# A nanobody against a head-tail joining protein

Our target was a head-tail joining protein from Methylobacteriaceae.

Target sequence: MIDFAALALGPGIAAFGRPVTVTPIGGRPPIPPFSATGVWTSRVTEVVVGPDETMNSRVITLGIALASWPASPRQGWAVRVPAAGSLVDEGSFWIDHIDLDGQGGATLTLKNQQQGT

Starting nanobody, numbered sequentially along the chain: QLQLQESGPGLVKPSETLSLTCTVSGGSISAIGVSWGWIRQPPGKGLEWIGHIYQRGLTYYNPSLENRVTISVDTSKNQFSLKLSSVTAADTAVYYCARVDYGIGSSGDDDKEYRGQGTLVTVSS

Structure prediction before any mutation:
């Protein structure tokens, strides 16, 4: 059994983390933009859209160790996932939802603002 | 129980550096989801925030002071500090250290501020 929390919190994030740029929104006091890392995952899942009909939906998450981030994330913050090495630019997102694992890690569910045609 | 205690000289000469330390007890300076900051109140005026420090050295300073301000953390002593350079009489104030808890994953519904008792610093020759 793979312990995702241990992988997300420990040396695995440091070795395999995807670099991102975070732009906080709101806050008192204001929080400046910062760089961070996390385990980026993009998965296609089937979603029921009607009787006998499904469609594919992309679920994008970023797994993080809270202690490795300069500021802890909040809903609505912007996340930019630029190109890194051979990895392509994935674009810009906002944090839709945050699931804390109670062990110092979090899974951020990301949404993009652009819809394809 | 969380306590914040300011310490440092109460009298500073003009042009010198004001240096204050905040000692944190009943909580860790490395706590996640918080920021540590300094606020001041000049005589007869309202409160003015000076700046905050977040995890891993990220800082945000009041733009009116940013060229003279440094806030830093000493995790081994559970303390954070303020240095304000090139002081004048206008920097005479009561200085407070503070902790702000911001809710992880929320838009700020649970923000809480904890403030020390304050210490008067007079800038005078």
């Amino acid at each position: 059994m793979i312990d995702f929390a241990a992988l997300a919190l420990g040396p695995g994030i440091a070795a395999f983390g995807r670099p991102v740029t975070v732009t906080p929104i709101g806050g008192r006091p204001p929080i400046p933009p910062f760089s961070a890392t996390g385990v980026w995952t993009s998965r296609v899942t089937e979603v029921v859209v009607g009787p006998d009909e499904t469609m594919n939906s992309r679920v994008i998450t970023l797994g993080i160790a809270l202690a490795s981030w300069p500021a802890s994330p909040r809903q609505g913050w912007a996340v930019r996932v630029p190109a890194a090495g051979s990895l392509v630019d994935e674009g810009s997102f906002w944090i839709d939802h945050i699931d804390l694992d109670g062990q110092g890690g979090a899974t951020l569910t990301l949404k993009n603002q652009q819809q394809g045609t | 129980q969380l306590q914040l205690q300011e310490s440092g000289p109460g009298l500073v000469k003009p042009s010198e550096t004001l240096s204050l330390t905040c000692t944190v007890s009943g909580g860790s300076i490395s706590a996640i989801g918080v920021s540590w900051g300094w606020i001041r109140q000049p005589p007869g005026k309202g409160l003015e925030w000076i700046g905050h420090i977040y995890q891993r050295g990220l800082t945000y300073y009041n733009p009116s002071l940013e060229n003279r301000v440094t806030i830093s953390v000493d995790t081994s002593k559970n303390q954070f500090s303020l240095k304000l350079s090139s002081v004048t009489a206008a920097d005479t104030a009561v200085y407070y250290c503070a902790r702000v808890d911001y809710g992880i994953g929320s838009s700020g519904d649970d923000d809480k501020e904890y403030r020390g008792q304050g210490t008067l610093v007079t800038v005078s020759s």

Every complex here was modelled, so every outcome is a prediction rather than a measurement.

## CDR2 and CDR3

Our first mutant combined Gln55→Trp and Thr59→Val in CDR2. Gln55 hydrogen-bonded to the target's Leu66, Trp69, Pro70 and Ser72, while Thr59 only grazed its Pro32. In the model, the pair made the binder less sticky. No reliable pose emerged to explain why, although tryptophan could hardly have reproduced glutamine's side-chain bonds. The starting design remained our template, the best design so far.

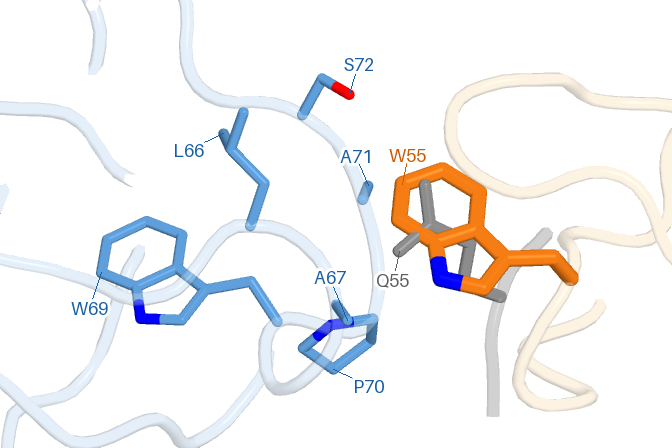
Gln55→Trp near target Leu66, Trp69, Pro70 and Ser72, with the old side chain gray, the new one orange and the target's residues blue. Dashes in these pictures mark polar contacts in a single prediction; the text follows the consensus of the predictions, so the two can differ.

Next came Arg56→Ser in CDR2 and Gly105→Ser in CDR3. Arg56 lay against target Ser68 and Pro70, hydrogen-bonding to the former, and Gly105 shared a backbone bond with target Pro73. Judged against the template, the predicted hold was far looser. The pose was too uncertain to implicate either substitution.

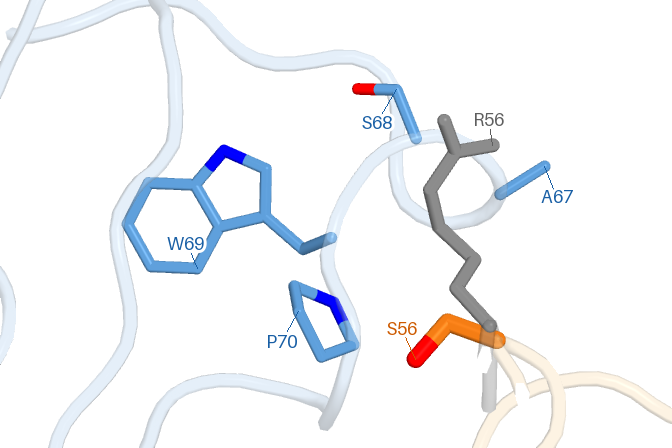
Arg56→Ser near target Ser68 and Pro70.

Tyr60→Trp and Tyr102→His exchanged a ring in each loop. Tyr60 rested on target Pro30 and Pro32, while Tyr102 touched target Arg74 and hydrogen-bonded to Ser72. Per the model, binding moved upward, and this mutant became the template. Trp60 added target Pro29, whereas His102 made only glancing contacts and the binder's Gln55 lost two hydrogen bonds. Broader coverage of the prolines may have helped, but neither substitution was tested alone.

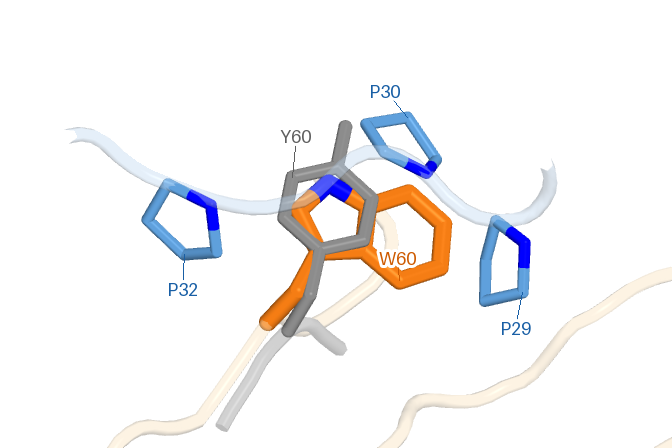
Tyr60→Trp beside target Pro29, Pro30 and Pro32.

Arg56→Ser and Gly105→Ser then returned on this template, where Arg56 contacted target Ser68 and Gly105 bonded to the target backbone at Pro73 and Gln75. In this binder, the pair did not appreciably alter predicted binding, and was not kept. Neither serine gripped the target, but contacts were both gained and lost elsewhere. Apparently the cost of these substitutions depended on their background.

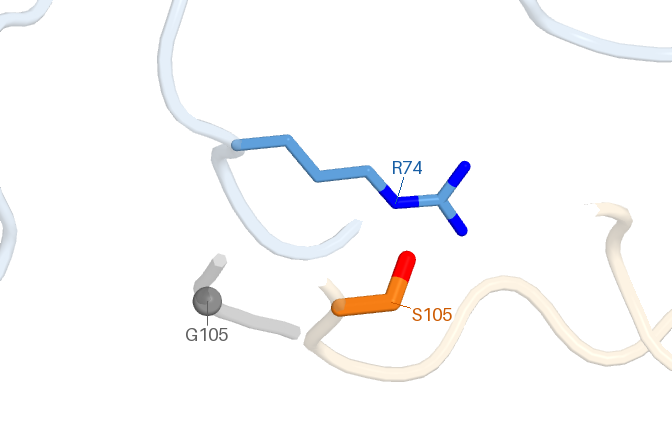
Gly105→Ser near target Arg74, with the old binder laid onto the new pose.

## Around target Pro29 and Ala71

The next mutant carried Gly33→Met in CDR1 and Val100→Tyr in CDR3. Gly33 just brushed target Ser72, and Val100 scarcely reached target Arg28 and Pro29. The computed bond with the target was stronger, and both were carried forward. In a shifted pose, Met33 settled against target Leu66, Ala71 and Ser72, Tyr100 against target Pro29, and the binder's framework Trp49 against target Pro30. The larger side chains probably filled unused space.

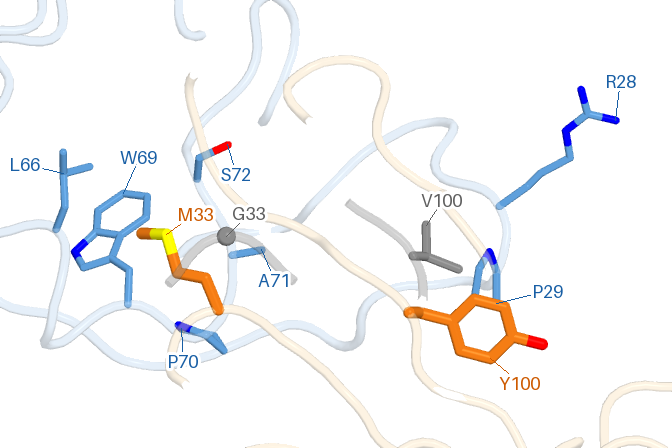
Gly33→Met and Val100→Tyr with target Pro29, Leu66, Ala71 and Ser72.

Tyr100→Ile then replaced the ring lying on target Pro29. It was predicted to be strongly unfavorable for binding. Isoleucine found no lasting contact, the pose moved, and the binder's Met33 left target Leu66 and Ala71. Like the original valine, it seemed too short to cover the proline.

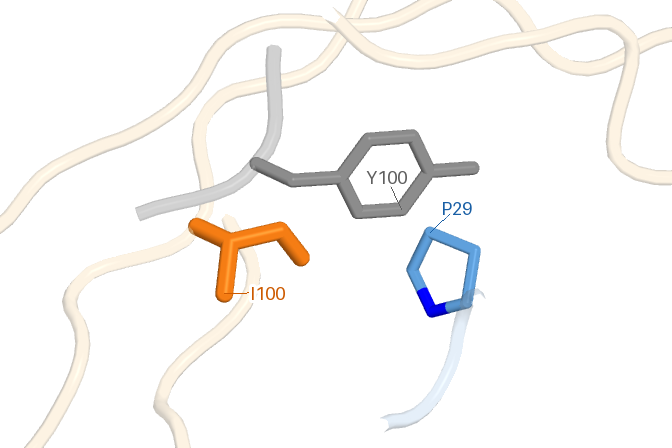
Tyr100→Ile beside target Pro29.

What about Tyr54→Asn with His102→Phe? Tyr54, in CDR2, covered target Ile31, Pro32 and Pro70. His102 by now touched target Ile31 and Ala71 and shared a backbone bond with Ser72. The modelled binder became far less sticky than the template. As the pose shifted, Asn54 merely skimmed target Pro70, and Phe102 kept the packing without the bond. A small amide was probably a poor match for that nonpolar patch, though either substitution could have hurt.

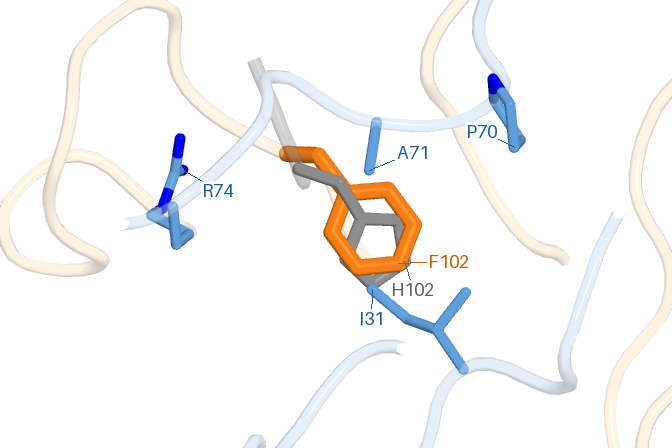
His102→Phe near target Ile31 and Ala71.

His102→Tyr came with Asp110→Tyr, also in CDR3. The histidine had those same partners, and Asp110 had no regular one. Against the template, the predicted hold was much looser. Tyr110 made a backbone bond with target Arg28, but Tyr102 sat on target Pro29 and Arg74, away from the histidine's site. The altered pose also cost the binder's Met33 and Tyr54 some packing, which may have outweighed the new bonds.

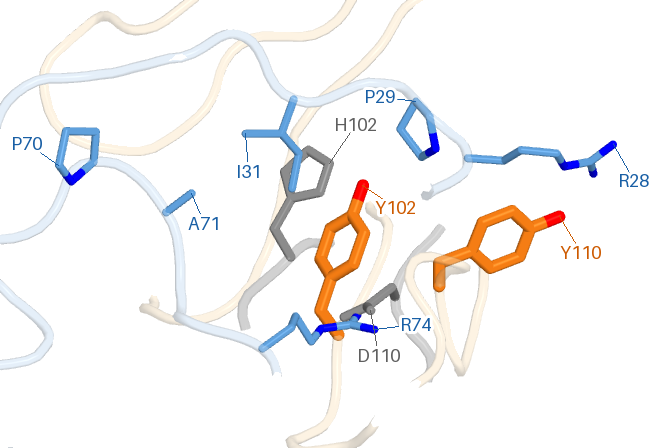
His102→Tyr and Asp110→Tyr with target Arg28, Pro29, Ile31 and Arg74.

Met33→Phe and Asp110→Thr changed the methionine on target Leu66, Ala71 and Ser72, along with the same unengaged aspartate. Computed binding moved downward. Phe33 kept those partners and added target Trp69, Thr110 grazed target Arg28, and the binder's Ile32 came off target Ala67. Perhaps the rigid ring displaced its neighbour.

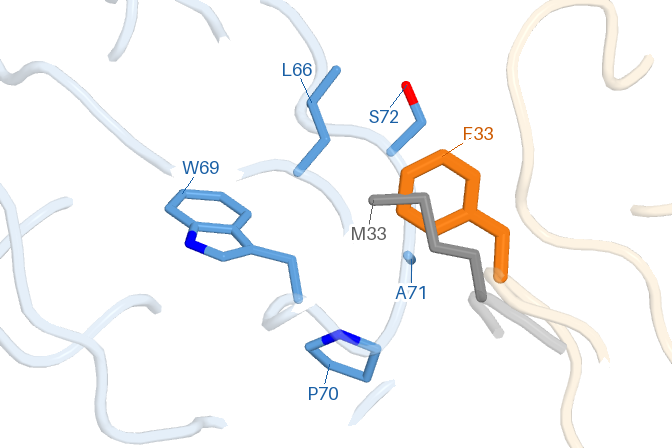
Met33→Phe among target Leu66, Trp69, Ala71 and Ser72.

Tyr100→Arg put a charged chain in place of the ring on target Pro29. In this binder, it sharply reduced predicted binding. Arg100 hydrogen-bonded to the backbone of target Arg28, but the pose changed and the binder's Trp49 lost packing. That polar link seemed a poor trade for a flat face against proline.

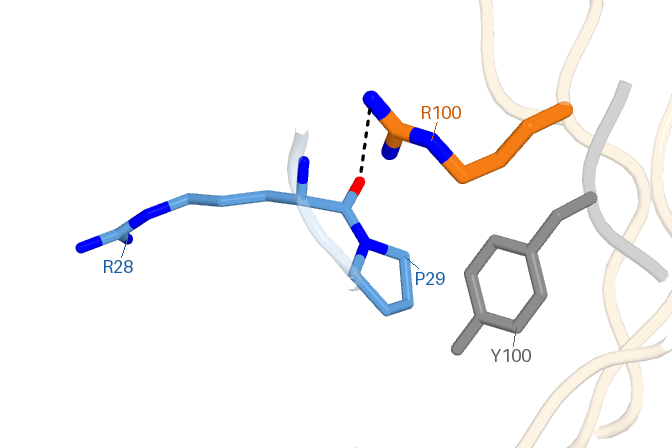
Tyr100→Arg beside target Arg28 and Pro29.

## Around target Ile31 and Pro70

Then came Tyr54→Gln with His102→Tyr. Both old rings touched target Ile31, with Tyr54 also on the target's Pro32 and Pro70, and His102 on its Ala71 and Ser72. The modelled bond was weaker than the template's. In the rearranged complex, Gln54 touched target Ile31 and Ala71 but neither proline, and Tyr102 retained only Ile31. Lost packing at either position could have been responsible.

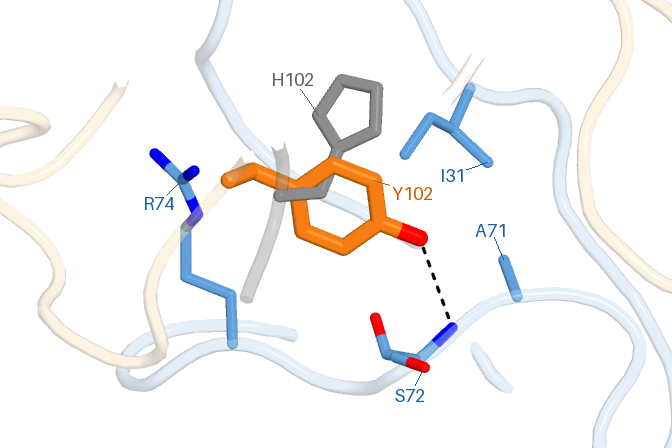
His102→Tyr near target Ile31, Ala71 and Ser72, with the old binder laid onto the new pose.

Tyr54→Phe removed just the hydroxyl from the ring on target Ile31, Pro32 and Pro70. It was favorable for predicted binding and gave us a new template. Phe54 kept the same partners, so the contacts did not explain the gain. Tyrosine had by then lost its original hydrogen bonds to the target backbone, and phenylalanine may have avoided burying an unpaired polar group.

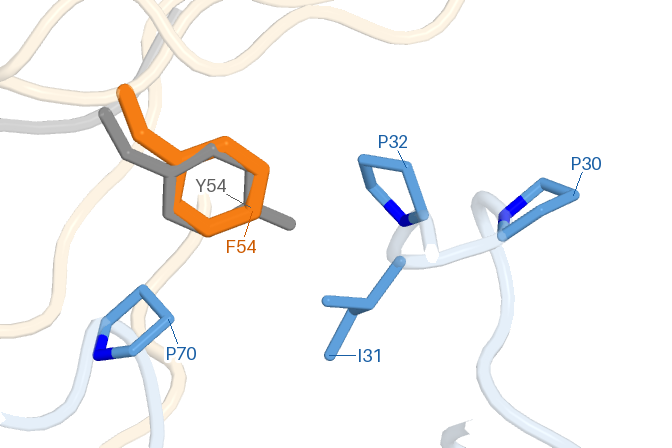
Tyr54→Phe among target Ile31, Pro32 and Pro70.

Nearby in CDR2, His52→Trp enlarged a residue that leaned on target Pro29 and hydrogen-bonded to the Pro30 backbone. In the model, the binder became much less sticky. Trp52 kept the packing but lost the bond, and the binder's His102 let go of target Ala71 and Ser72. Histidine's compact, polar ring probably fitted this spot better.

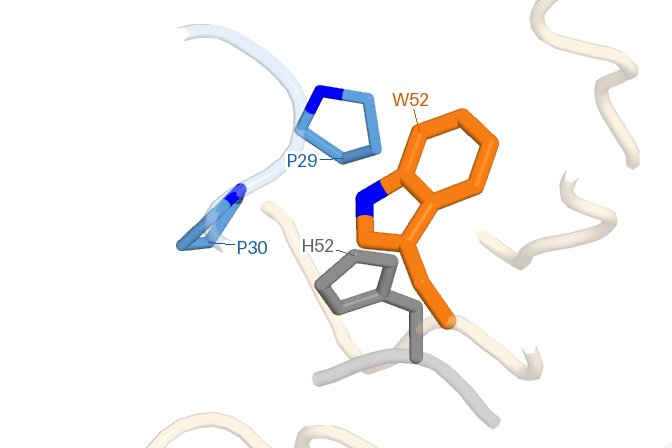
His52→Trp beside target Pro29 and Pro30.

Met33→Ile put a branched side chain where methionine met target Leu66, Ala71 and Ser72. Compared with the template, the computed hold was far looser. Ile33 reached only Ser72, the pose shifted, and the binder's His102 again lost target Ala71. Methionine's length and flexibility seemed to matter beyond hydrophobicity alone.

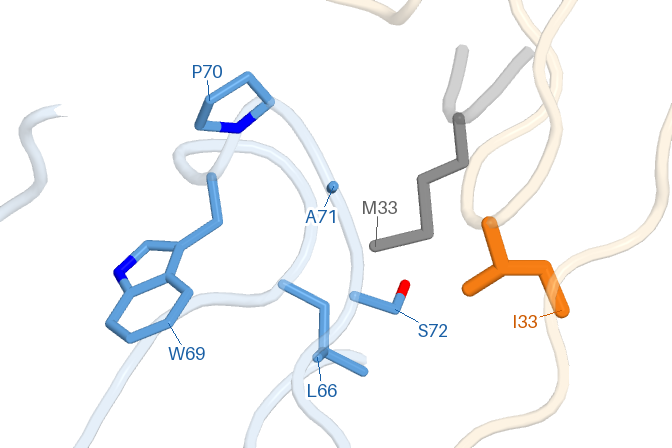
Met33→Ile near target Leu66, Ala71 and Ser72.

## CDR3 and its neighbouring loops

Tyr100→Phe was paired with Asp111→Glu. Tyr100 lay on target Pro29, while Asp111 had a backbone bond with target Arg28 and a salt bridge with Arg74. Predicted binding moved neither clearly up nor down, and the template stayed. Phe100 still covered the proline, and Glu111 still engaged both arginines. Preserving the ring and the charge appeared sufficient.

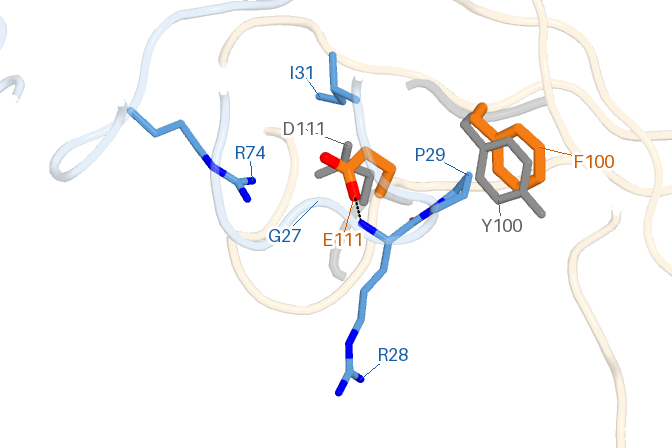
Tyr100→Phe and Asp111→Glu with target Arg28, Pro29 and Arg74.

Next were His102→Ile and Asp109→Gln. His102 contacted target Ile31, Ala71 and Ser72, and Asp109 shared a backbone bond with target Arg28. Together they greatly reduced modelled binding. Ile102 touched target Pro29 and Ala71, Gln109 had no stable partner, and the binder's Asp110 lost a salt bridge it had by now formed with target Arg28. Either substitution may have unsettled the loop.

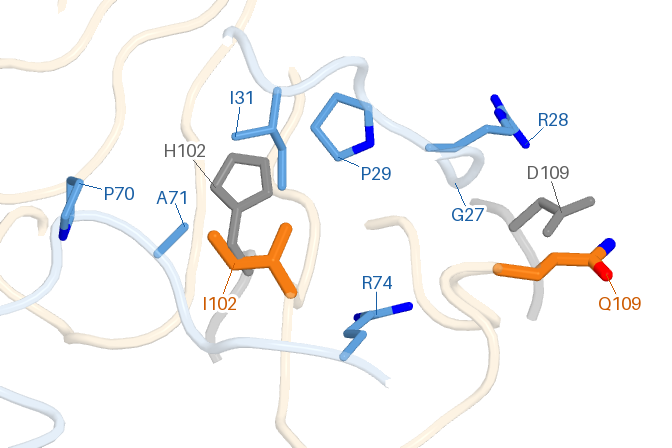
His102→Ile and Asp109→Gln with target Arg28, Pro29, Ile31 and Ala71.

Met33→Phe reappeared alongside Phe54→Leu. Met33 rested on target Leu66, Ala71 and Ser72, and Phe54 on target Ile31, Pro32 and Pro70. The predicted bond was weaker than in the template. Phe33 kept methionine's partners, but Leu54 lost both prolines. That suggested a preference for a ring at 54, although Phe33 had also featured in an earlier decline.

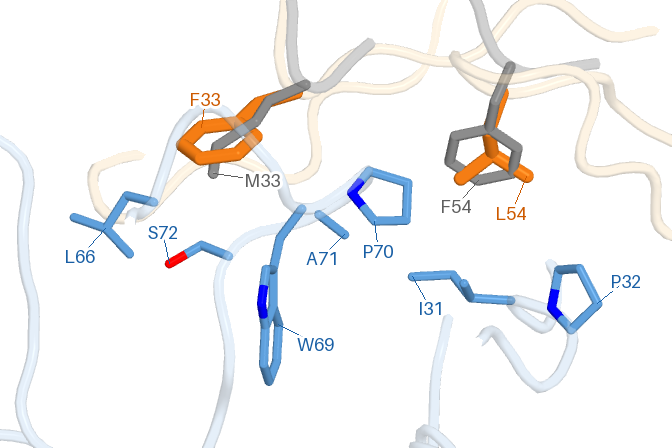
Met33→Phe and Phe54→Leu with target Ile31, Pro32, Leu66 and Pro70.

Ile104→Tyr and Ser106→Lys changed CDR3 residues that, respectively, leaned on target Leu100 and brushed target Arg74. The pair was about neutral for predicted binding and was not kept. Tyr104 stayed on Leu100 and added a backbone hydrogen bond to target Ser72, while Lys106 made no persistent contact. This stretch seemed tolerant of larger side chains.

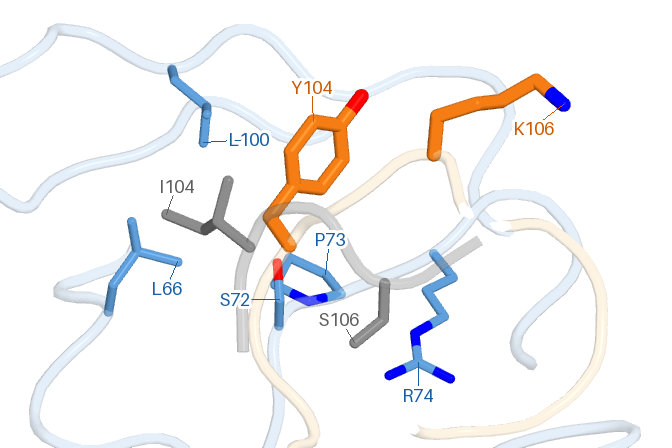
Ile104→Tyr and Ser106→Lys with target Ser72, Arg74 and Leu100.

## The whole interface

The best design carried Gly33→Met, Tyr54→Phe, Tyr60→Trp, Val100→Tyr and Tyr102→His, and was predicted to bind far better than the start, with a confidently modelled interface.

Final sequence: QLQLQESGPGLVKPSETLSLTCTVSGGSISAIMVSWGWIRQPPGKGLEWIGHIFQRGLTWYNPSLENRVTISVDTSKNQFSLKLSSVTAADTAVYYCARYDHGIGSSGDDDKEYRGQGTLVTVSS

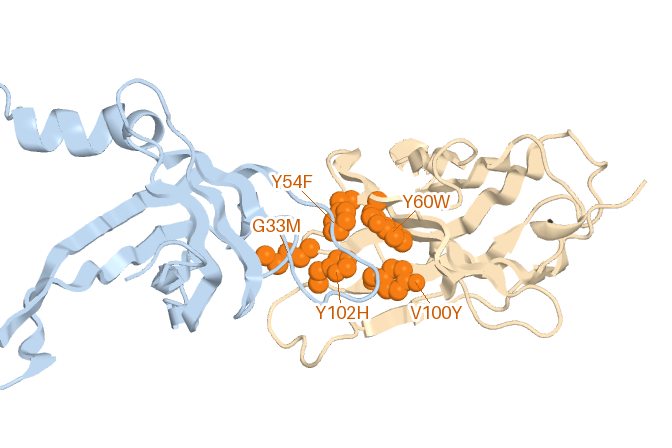
The final complex, with the target pale blue, the binder pale orange and the side chains that differ from the start as orange spheres.

So what did this target want? Above all, the predictions favored aromatic rings over its proline-rich stretch from Pro29 to Pro32 and the nearby Pro70. The binder supplied Trp49, Phe54, Trp60 and Tyr100, supported by Leu58, and phenylalanine also appeared acceptable at 100.

They also favored a long, flexible methionine at binder position 33, reaching target Leu66 and Ala71, and compact histidines at 52 and 102, each combining packing with a bond to the target backbone. The binder's acidic run from 109 to 111 met target Arg28 and Arg74, with glutamate tolerated at 111.

The clearest things to avoid, by these predictions, were isoleucine at 33, tryptophan at 52, and isoleucine or arginine at 100. Phenylalanine at 33, losing the ring at 54 and replacing His102 also looked unfavorable, though that evidence came only from paired substitutions.